Substitutions in a minibinder against an Edaphocola DUF4359 protein

The binder covered a largely helical, hydrophobic surface of a DUF4359 domain-containing protein from Edaphocola, rich in methionine, leucine and isoleucine and bordered by polar side chains. All structures and outcomes here were computed, and none was checked by experiment.

Target sequence: MKKWFAFLIIFILTGLTMWLTNPGQDKHEKAVAKAITEALSEEKVRLTEAGSLPPMLKELNEDMLDMMISPLVNQSVTREDYVVYSLTRLKLGAEDHRVGIGLFGKVFIAPQLKTTIKDNIQQYLK

Starting binder, 84 residues: DDDDKEKKMLASAVIGGGLILAAIMLKLGQKPEPIDEETYKEFEEAVKNGDKKKLKELFNSLDQNELISVGYQFYQAYLEKKNN

Here is the predicted structure of the unmutated complex.
């Protein structure tokens, strides 16, 4: 009886914790913005190591990028609420994609977002 | 000169940011509509003057398509300069 009751209490407390820590819109936006800036930073490092960094990207830094990325993310990111967790949706024109999940106070962004951005950057720089 | 370096950094930020925004929006196959000329001149003047605060205000006033357009227009201007 006590063991069964303890498992029930733990389950309820876990659910309450998930509900109280379900990430809000701001955390979803911040996570997407971070993934975008990380993709650029990683691509910049790769191009620098390969000796093929275009001159126009040499002066680019993450703080200056944030001036453009934050307004885009604010307009494009929507939090889809599922009470104890939430999904990150990225709306680009007519397309709407699930790019992440919010769980226990943190937003996890799908690696495919970074990979797509890096691939598209390479296409623009060829 | 320090002013010239800051202006070049801001111009590079707008060009690079525009490319990133275009890549994210997957819209390189579509020519973005130009932003209105008055708004573009405000961006141009802010970059020319090295006014980071003004640039931030201007970016915050734009929608998705306008953000892509300003970046694309700066990128095209960069390409025209490089080709000359």
């Amino acid at each position: 009886m006590k063991k069964w009751f303890a498992f029930l209490i733990i389950f309820i407390l876990t659910g309450l914790t998930m509900w109280l820590t379900n990430p809000g819109q701001d955390k979803h936006e911040k996570a997407v913005a971070k993934a975008i800036t990380e993709a650029l930073s990683e691509e910049k490092v790769r191009l620098t190591e390969a000796g093929s960094l275009p001159p126009m990207l040499k002066e680019l830094n993450e703080d200056m990028l944030d001036m453009m990325i934050s307004p885009l993310v604010n307009q494009s990111v929507t939090r889809e609420d599922y009470v104890v967790y939430s999904l990150t949706r990225l709306k680009l024109g007519a397309e709407d994609h699930r790019v992440g999940i919010g769980l226990f106070g943190k937003v996890f962004i799908a690696p495919q977002l970074k990979t797509t951005i890096k691939d598209n950057i390479q296409q623009y720089l060829k | 000169d320090d002013d010239d370096k800051e202006k070049k950094m801001l111009a590079s930020a707008v060009i690079g940011g525009g490319l990133i925004l275009a890549a994210i929006m997957l819209k390189l196959g579509q020519k973005p509509e130009p932003i209105d000329e008055e708004t573009y001149k405000e961006f141009e003047e802010a970059v020319k003057n090295g006014d980071k605060k003004k640039l931030k205000e201007l970016f915050n006033s734009l929608d998705q398509n306008e953000l892509i357009s300003v970046g694309y227009q700066f990128y095209q201007a960069y390409l025209e300069k490089k080709n000359n």

Each mutant was made from, and compared with, the working design, meaning the best binder up to that point. Substitutions always refer to the binder.

1. The first mutant combined I20Y, L67V and Y78L. Ile20 had rested against target Leu40 and Ile121, Leu67 against target Leu72, and Tyr78 had grazed target Pro55 and Met56. The combination was predicted to be severely damaging and was dropped. No reliable binding arrangement emerged. Tyrosine may have been too bulky for the aliphatic site around position 20, but no single substitution could be blamed.

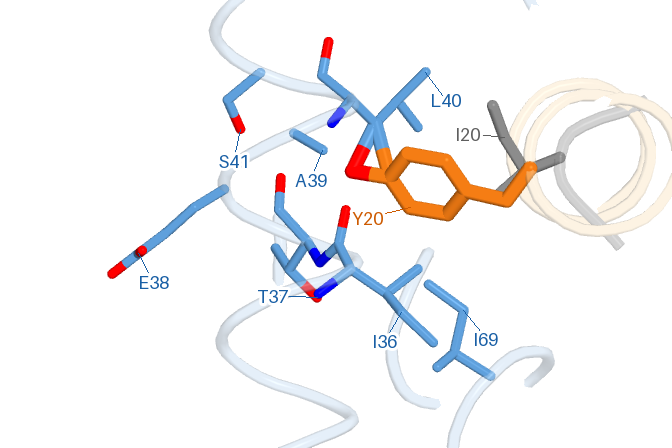
I20Y beside target Ile36, Leu40 and Ile69, with the old side chain gray, the new one orange and target residues blue. These views use one predicted model apiece and draw its polar contacts as dashes; only those that persist from model to model count as bonds in the text.

2. K56V replaced a helix 3 lysine that lay against target Met67. Computed binding went down, so lysine stayed. The mutant could not be placed with confidence; short, branched valine may have lacked lysine's reach and suited the helix less well.

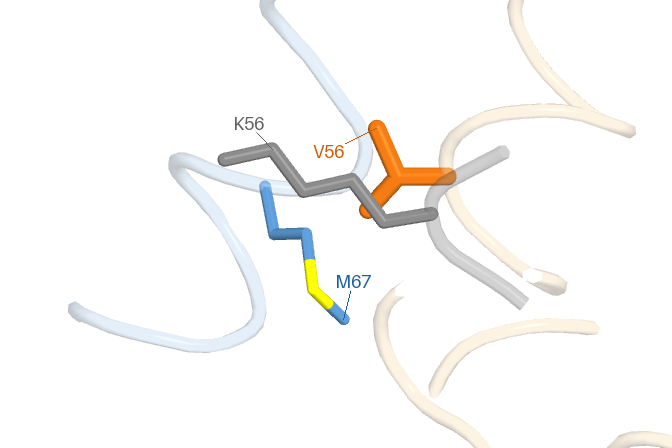
K56V with target Met67.

3. L10P, G16T and M25A all fell in helix 1, where Leu10 contacted target Met64, Gly16 brushed target Leu57 and Leu60, and Met25 met target Leu92. The set was predicted to destabilize the complex and was discarded. Its binding geometry was uncertain. Proline disrupts helices and threonine needs more room than glycine, making both plausible suspects.

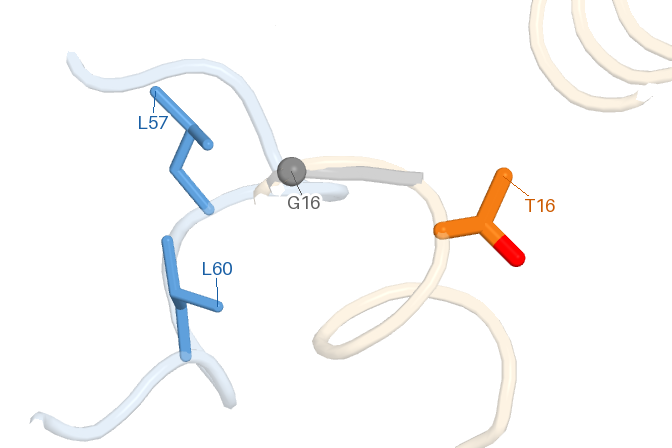
G16T overlaid on the earlier design's pose, near target Leu57 and Leu60.

4. I24L exchanged isomers at a helix 1 position touching target Ile36, Leu72, Leu92 and Ile117. It was predicted to be tolerated, with essentially no change, and isoleucine was retained. Leucine lost Ile36 but kept the others, while contacts elsewhere came and went. This hydrophobic pocket apparently accepted either shape.

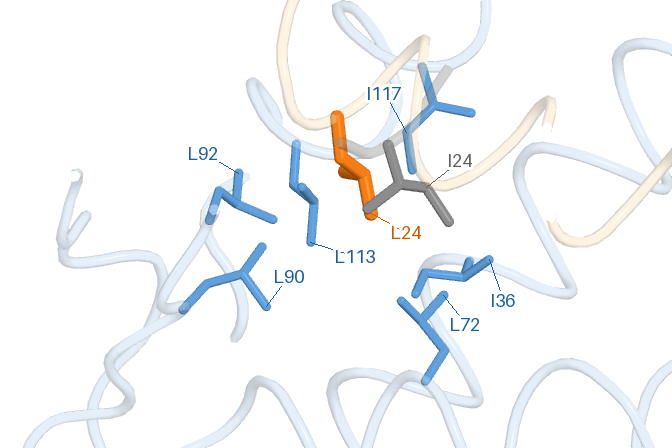
I24L among target Ile36, Leu72, Leu92 and Ile117.

5. M9A, K27Q and L79K came together. Met9 had leaned on target Glu59 and Met64, Lys27 had skimmed target Tyr124, and Leu79 had no consistent partner. The mutant was predicted to bind more tightly and became the working design. The new side chains made only glancing contacts, but binder Ala13, Val14 and Leu19 gained target Glu59, Met64 and Leu57, respectively. Helix 1 may have settled more favorably, though the credit could not be divided.

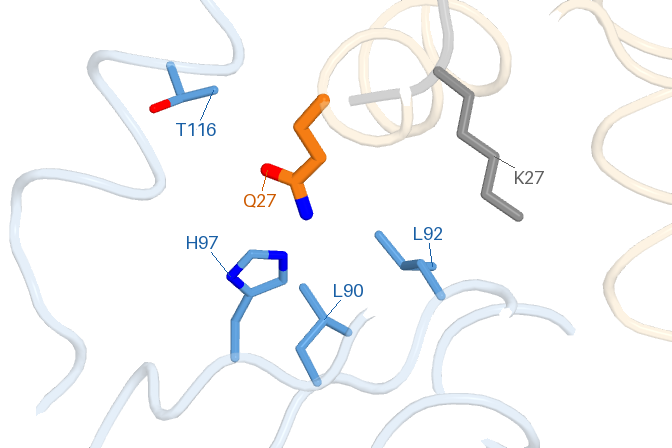
K27Q near target Leu92, His97 and Thr116, with the old binder overlaid on the new pose.

6. L67Y enlarged a helix 4 leucine that sat against target Pro71 and Leu72. The modelled interface deteriorated, and leucine stayed. Tyrosine hydrogen-bonded to the backbone of target Met68, but leucine's packing was gone, as were helix 1 contacts with target Glu59, Met64 and Leu65. The polar bond probably could not repay those losses.

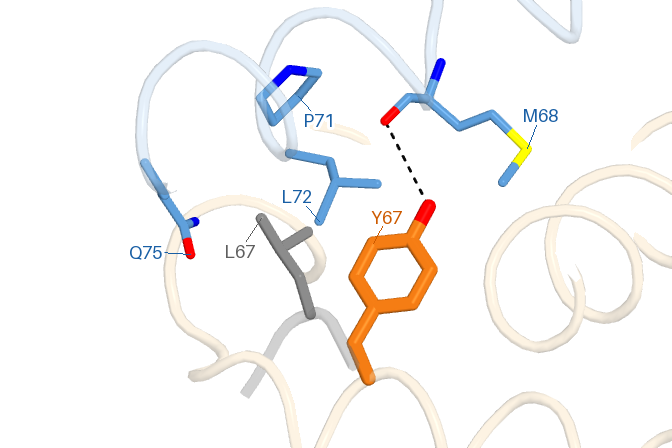
L67Y with target Met68, Pro71, Leu72 and Gln75.

7. Next came L26F, L28I and Y75R. Leu26 had touched target Asn120 and Tyr124, and Leu28 target Leu92; Tyr75 had met target Met56 and Tyr124, hydrogen-bonding to the latter's backbone. Weaker binding was predicted, and none was kept. Phe26 turned to target Leu92 and Thr116 while Ile28 took over Asn120 and Tyr124, and Arg75 lost both Met56 and the hydrogen bond. Either the rearrangement or those losses could have been responsible.

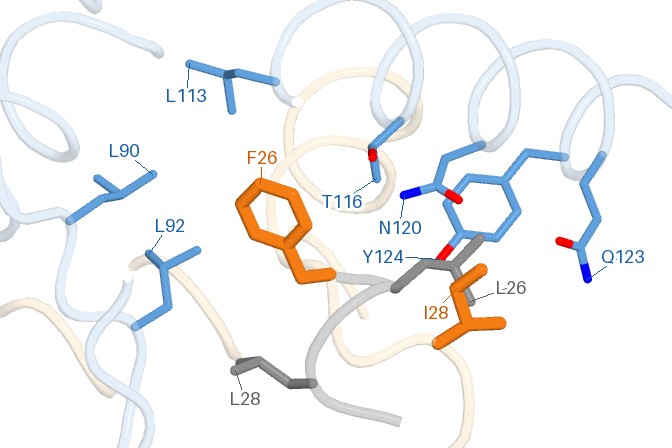
L26F and L28I near target Leu92, Thr116, Asn120 and Tyr124.

8. A13H put a ring on a helix 1 alanine adjoining target Glu59. It was predicted to be damaging and was set aside. Yet histidine contacted target Glu59, Leu60 and Met64 and hydrogen-bonded to Asn61 and the Glu59 backbone. The contacts did not explain the result; burying a polar ring may have cost more than it returned.

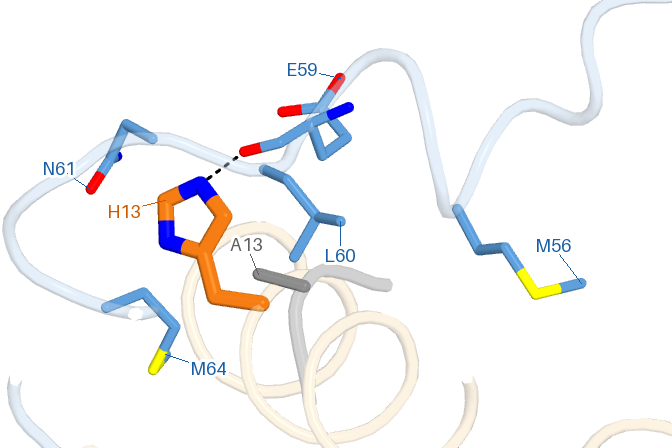
A13H beside target Glu59, Leu60, Asn61 and Met64.

9. G18F added a large side chain to helix 1 where glycine had only just reached target Met68. Computed binding fell, so glycine remained. Phenylalanine did engage Met68, but binder Leu67 lost target Pro71 and Leu72, suggesting that the ring displaced useful packing nearby.

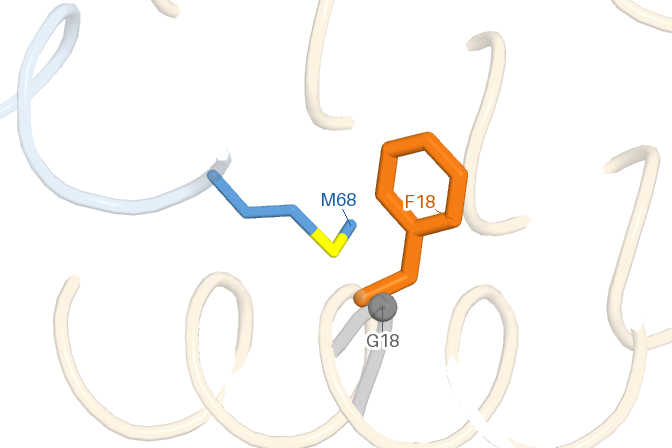
G18F with target Met68.

10. L62Y altered a loop residue whose backbone hydrogen-bonded to target Gln75. The mutant was predicted to destabilize the complex severely and was rejected. No dependable model of the complex resulted. Since the original contact came from the backbone, leucine's side chain may have served to hold the binder's loop in shape.

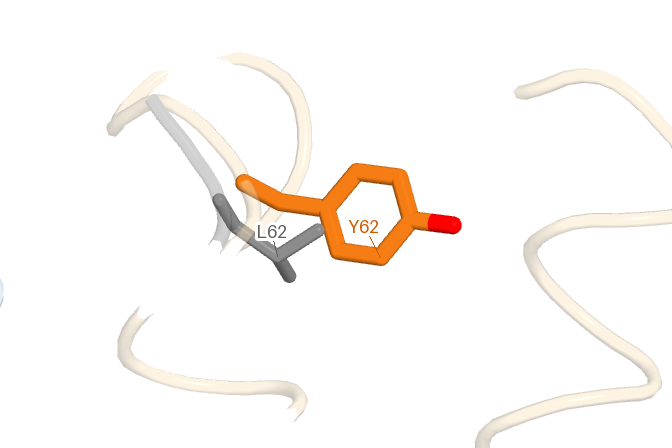
L62Y, with no target residue close enough to be drawn.

11. A22G removed a helix 1 methyl group that pressed against target Tyr124. Binding was predicted to weaken, and alanine was kept. Glycine made only faint contact with Tyr124, and binder Val14 and Ile20 lost target Met64 and Leu65. The methyl probably supplied both packing and helical stability.

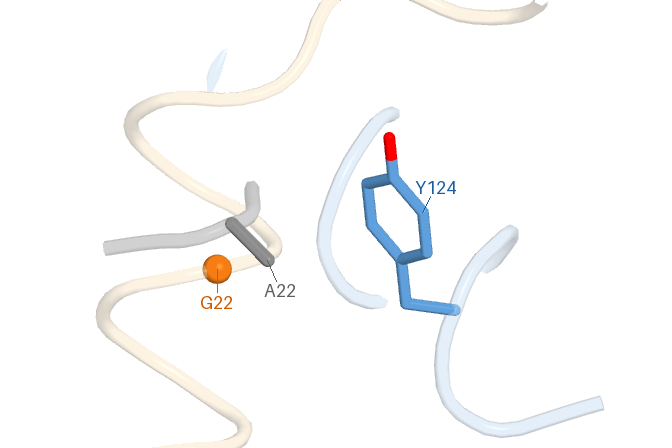
A22G with target Tyr124.

12. M25A was now tried alone, at a methionine that no longer touched the target consistently. Computed binding went up, and this became the working design. Alanine had no regular partner either, although binder Leu55 gained target Met67. The benefit was presumably indirect, perhaps from replacing an idle, flexible side chain with a good helix former. This also cast suspicion on L10P and G16T in mutant 3, albeit on a different background.

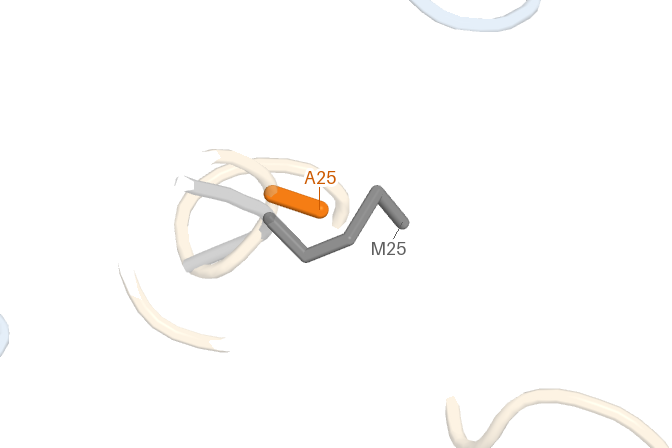
M25A, with no target residue near enough to be shown.

13. L26H replaced a leucine lying against target Asn120, Gln123 and Tyr124. It was predicted to be advantageous and joined the working design. Histidine gave up Gln123, stayed against Asn120 and Tyr124, and added a hydrogen bond to Tyr124. A polar ring seemed to suit this partly polar edge, offering a bond that neither leucine nor the phenylalanine of mutant 7 could make.

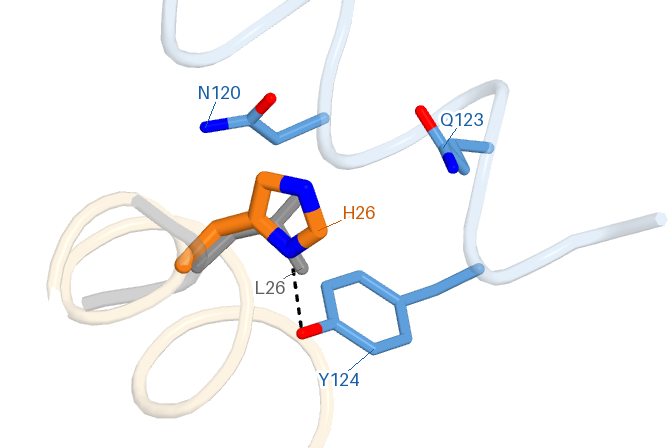
L26H with target Asn120, Gln123 and Tyr124.

14. L67Y was tried on the updated binder, where Leu67 still touched target Pro71 and Leu72. The modelled interface deteriorated sharply, and leucine was retained. Tyrosine met target Met68 and Pro71 but not Leu72, while binder Ile20, Leu21 and His26 lost target Leu65, Met68 and Asn120, respectively. On both backgrounds, the larger ring appeared to unsettle helix 1.

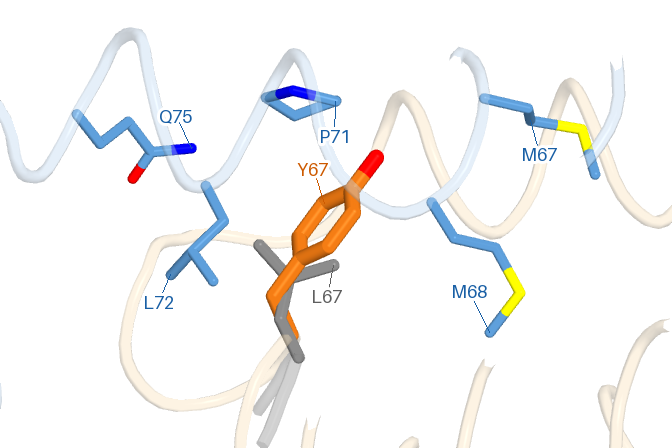
L67Y among target Met67, Met68, Pro71, Leu72 and Gln75.

15. I68F enlarged a helix 4 isoleucine at the fringe of target Leu72. The mutant was predicted to bind more weakly and was not kept. Phenylalanine reached target Leu72 and Leu92, and other contacts appeared, but binder Ala9 and Leu19 lost target Glu59 and Met56. The added bulk may have shifted the binder, though the contacts gave no clear explanation.

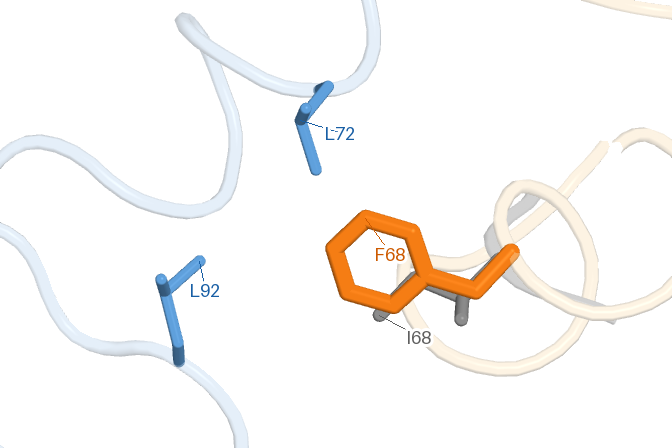
I68F with target Leu72 and Leu92.

16. Y72R replaced a helix 4 tyrosine that both rested against and hydrogen-bonded to target Tyr124. The substitution was predicted to be damaging, so tyrosine stayed. Arginine found no lasting partner, and helix 1 contacts were reshuffled. A flexible, charged chain was apparently a poor substitute for the ring and its hydroxyl.

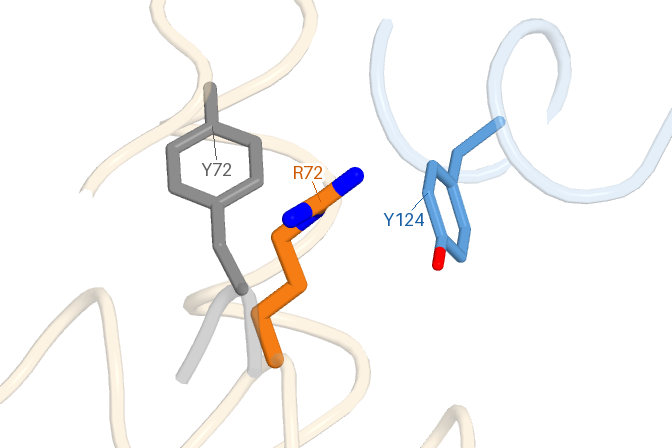
Y72R with target Tyr124.

The best design was mutant 13, carrying M9A, M25A, L26H, K27Q and L79K. It was predicted to bind much more tightly than the starting binder, and its interface was modelled with confidence.

Final binder: DDDDKEKKALASAVIGGGLILAAIAHQLGQKPEPIDEETYKEFEEAVKNGDKKKLKELFNSLDQNELISVGYQFYQAYKEKKNN

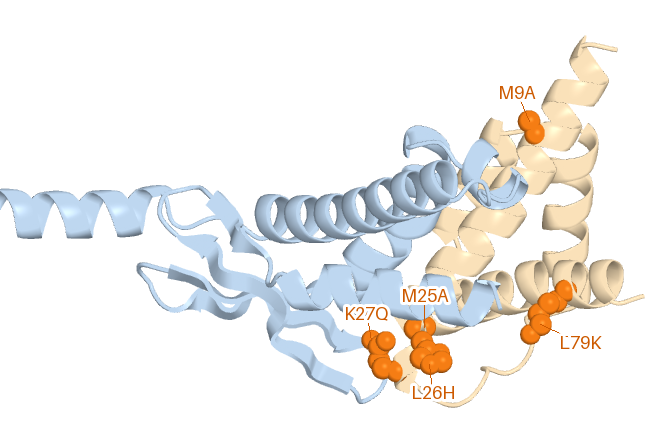
The whole final complex, with the target pale blue, the binder pale orange and side chains that differ from the start as orange spheres.

The predictions favored a hydrophobic center built on binder helix 1: Leu19 against target Met56 and Ile121, Ile20 against target Leu40 and Leu65, Leu21 against target Met68, and isoleucine or leucine at 24 against target Leu72. Binder Leu67 covered target Pro71 and Leu72, while Lys56 and Phe59 covered target Met67. Target Tyr124 was best served by a methyl at binder position 22 and hydrogen-bonding rings at 26, 72 and 75. Binder Gln64 and the Leu62 backbone supplied hydrogen bonds around target Gln75, though Gln64 was never varied.

The models also preferred small residues at binder positions 13, 18 and 25. They disfavored valine at 56, glycine at 22, arginine at 72 and rings at 13, 18, 62, 67 and 68, even where a larger side chain made new contacts of its own.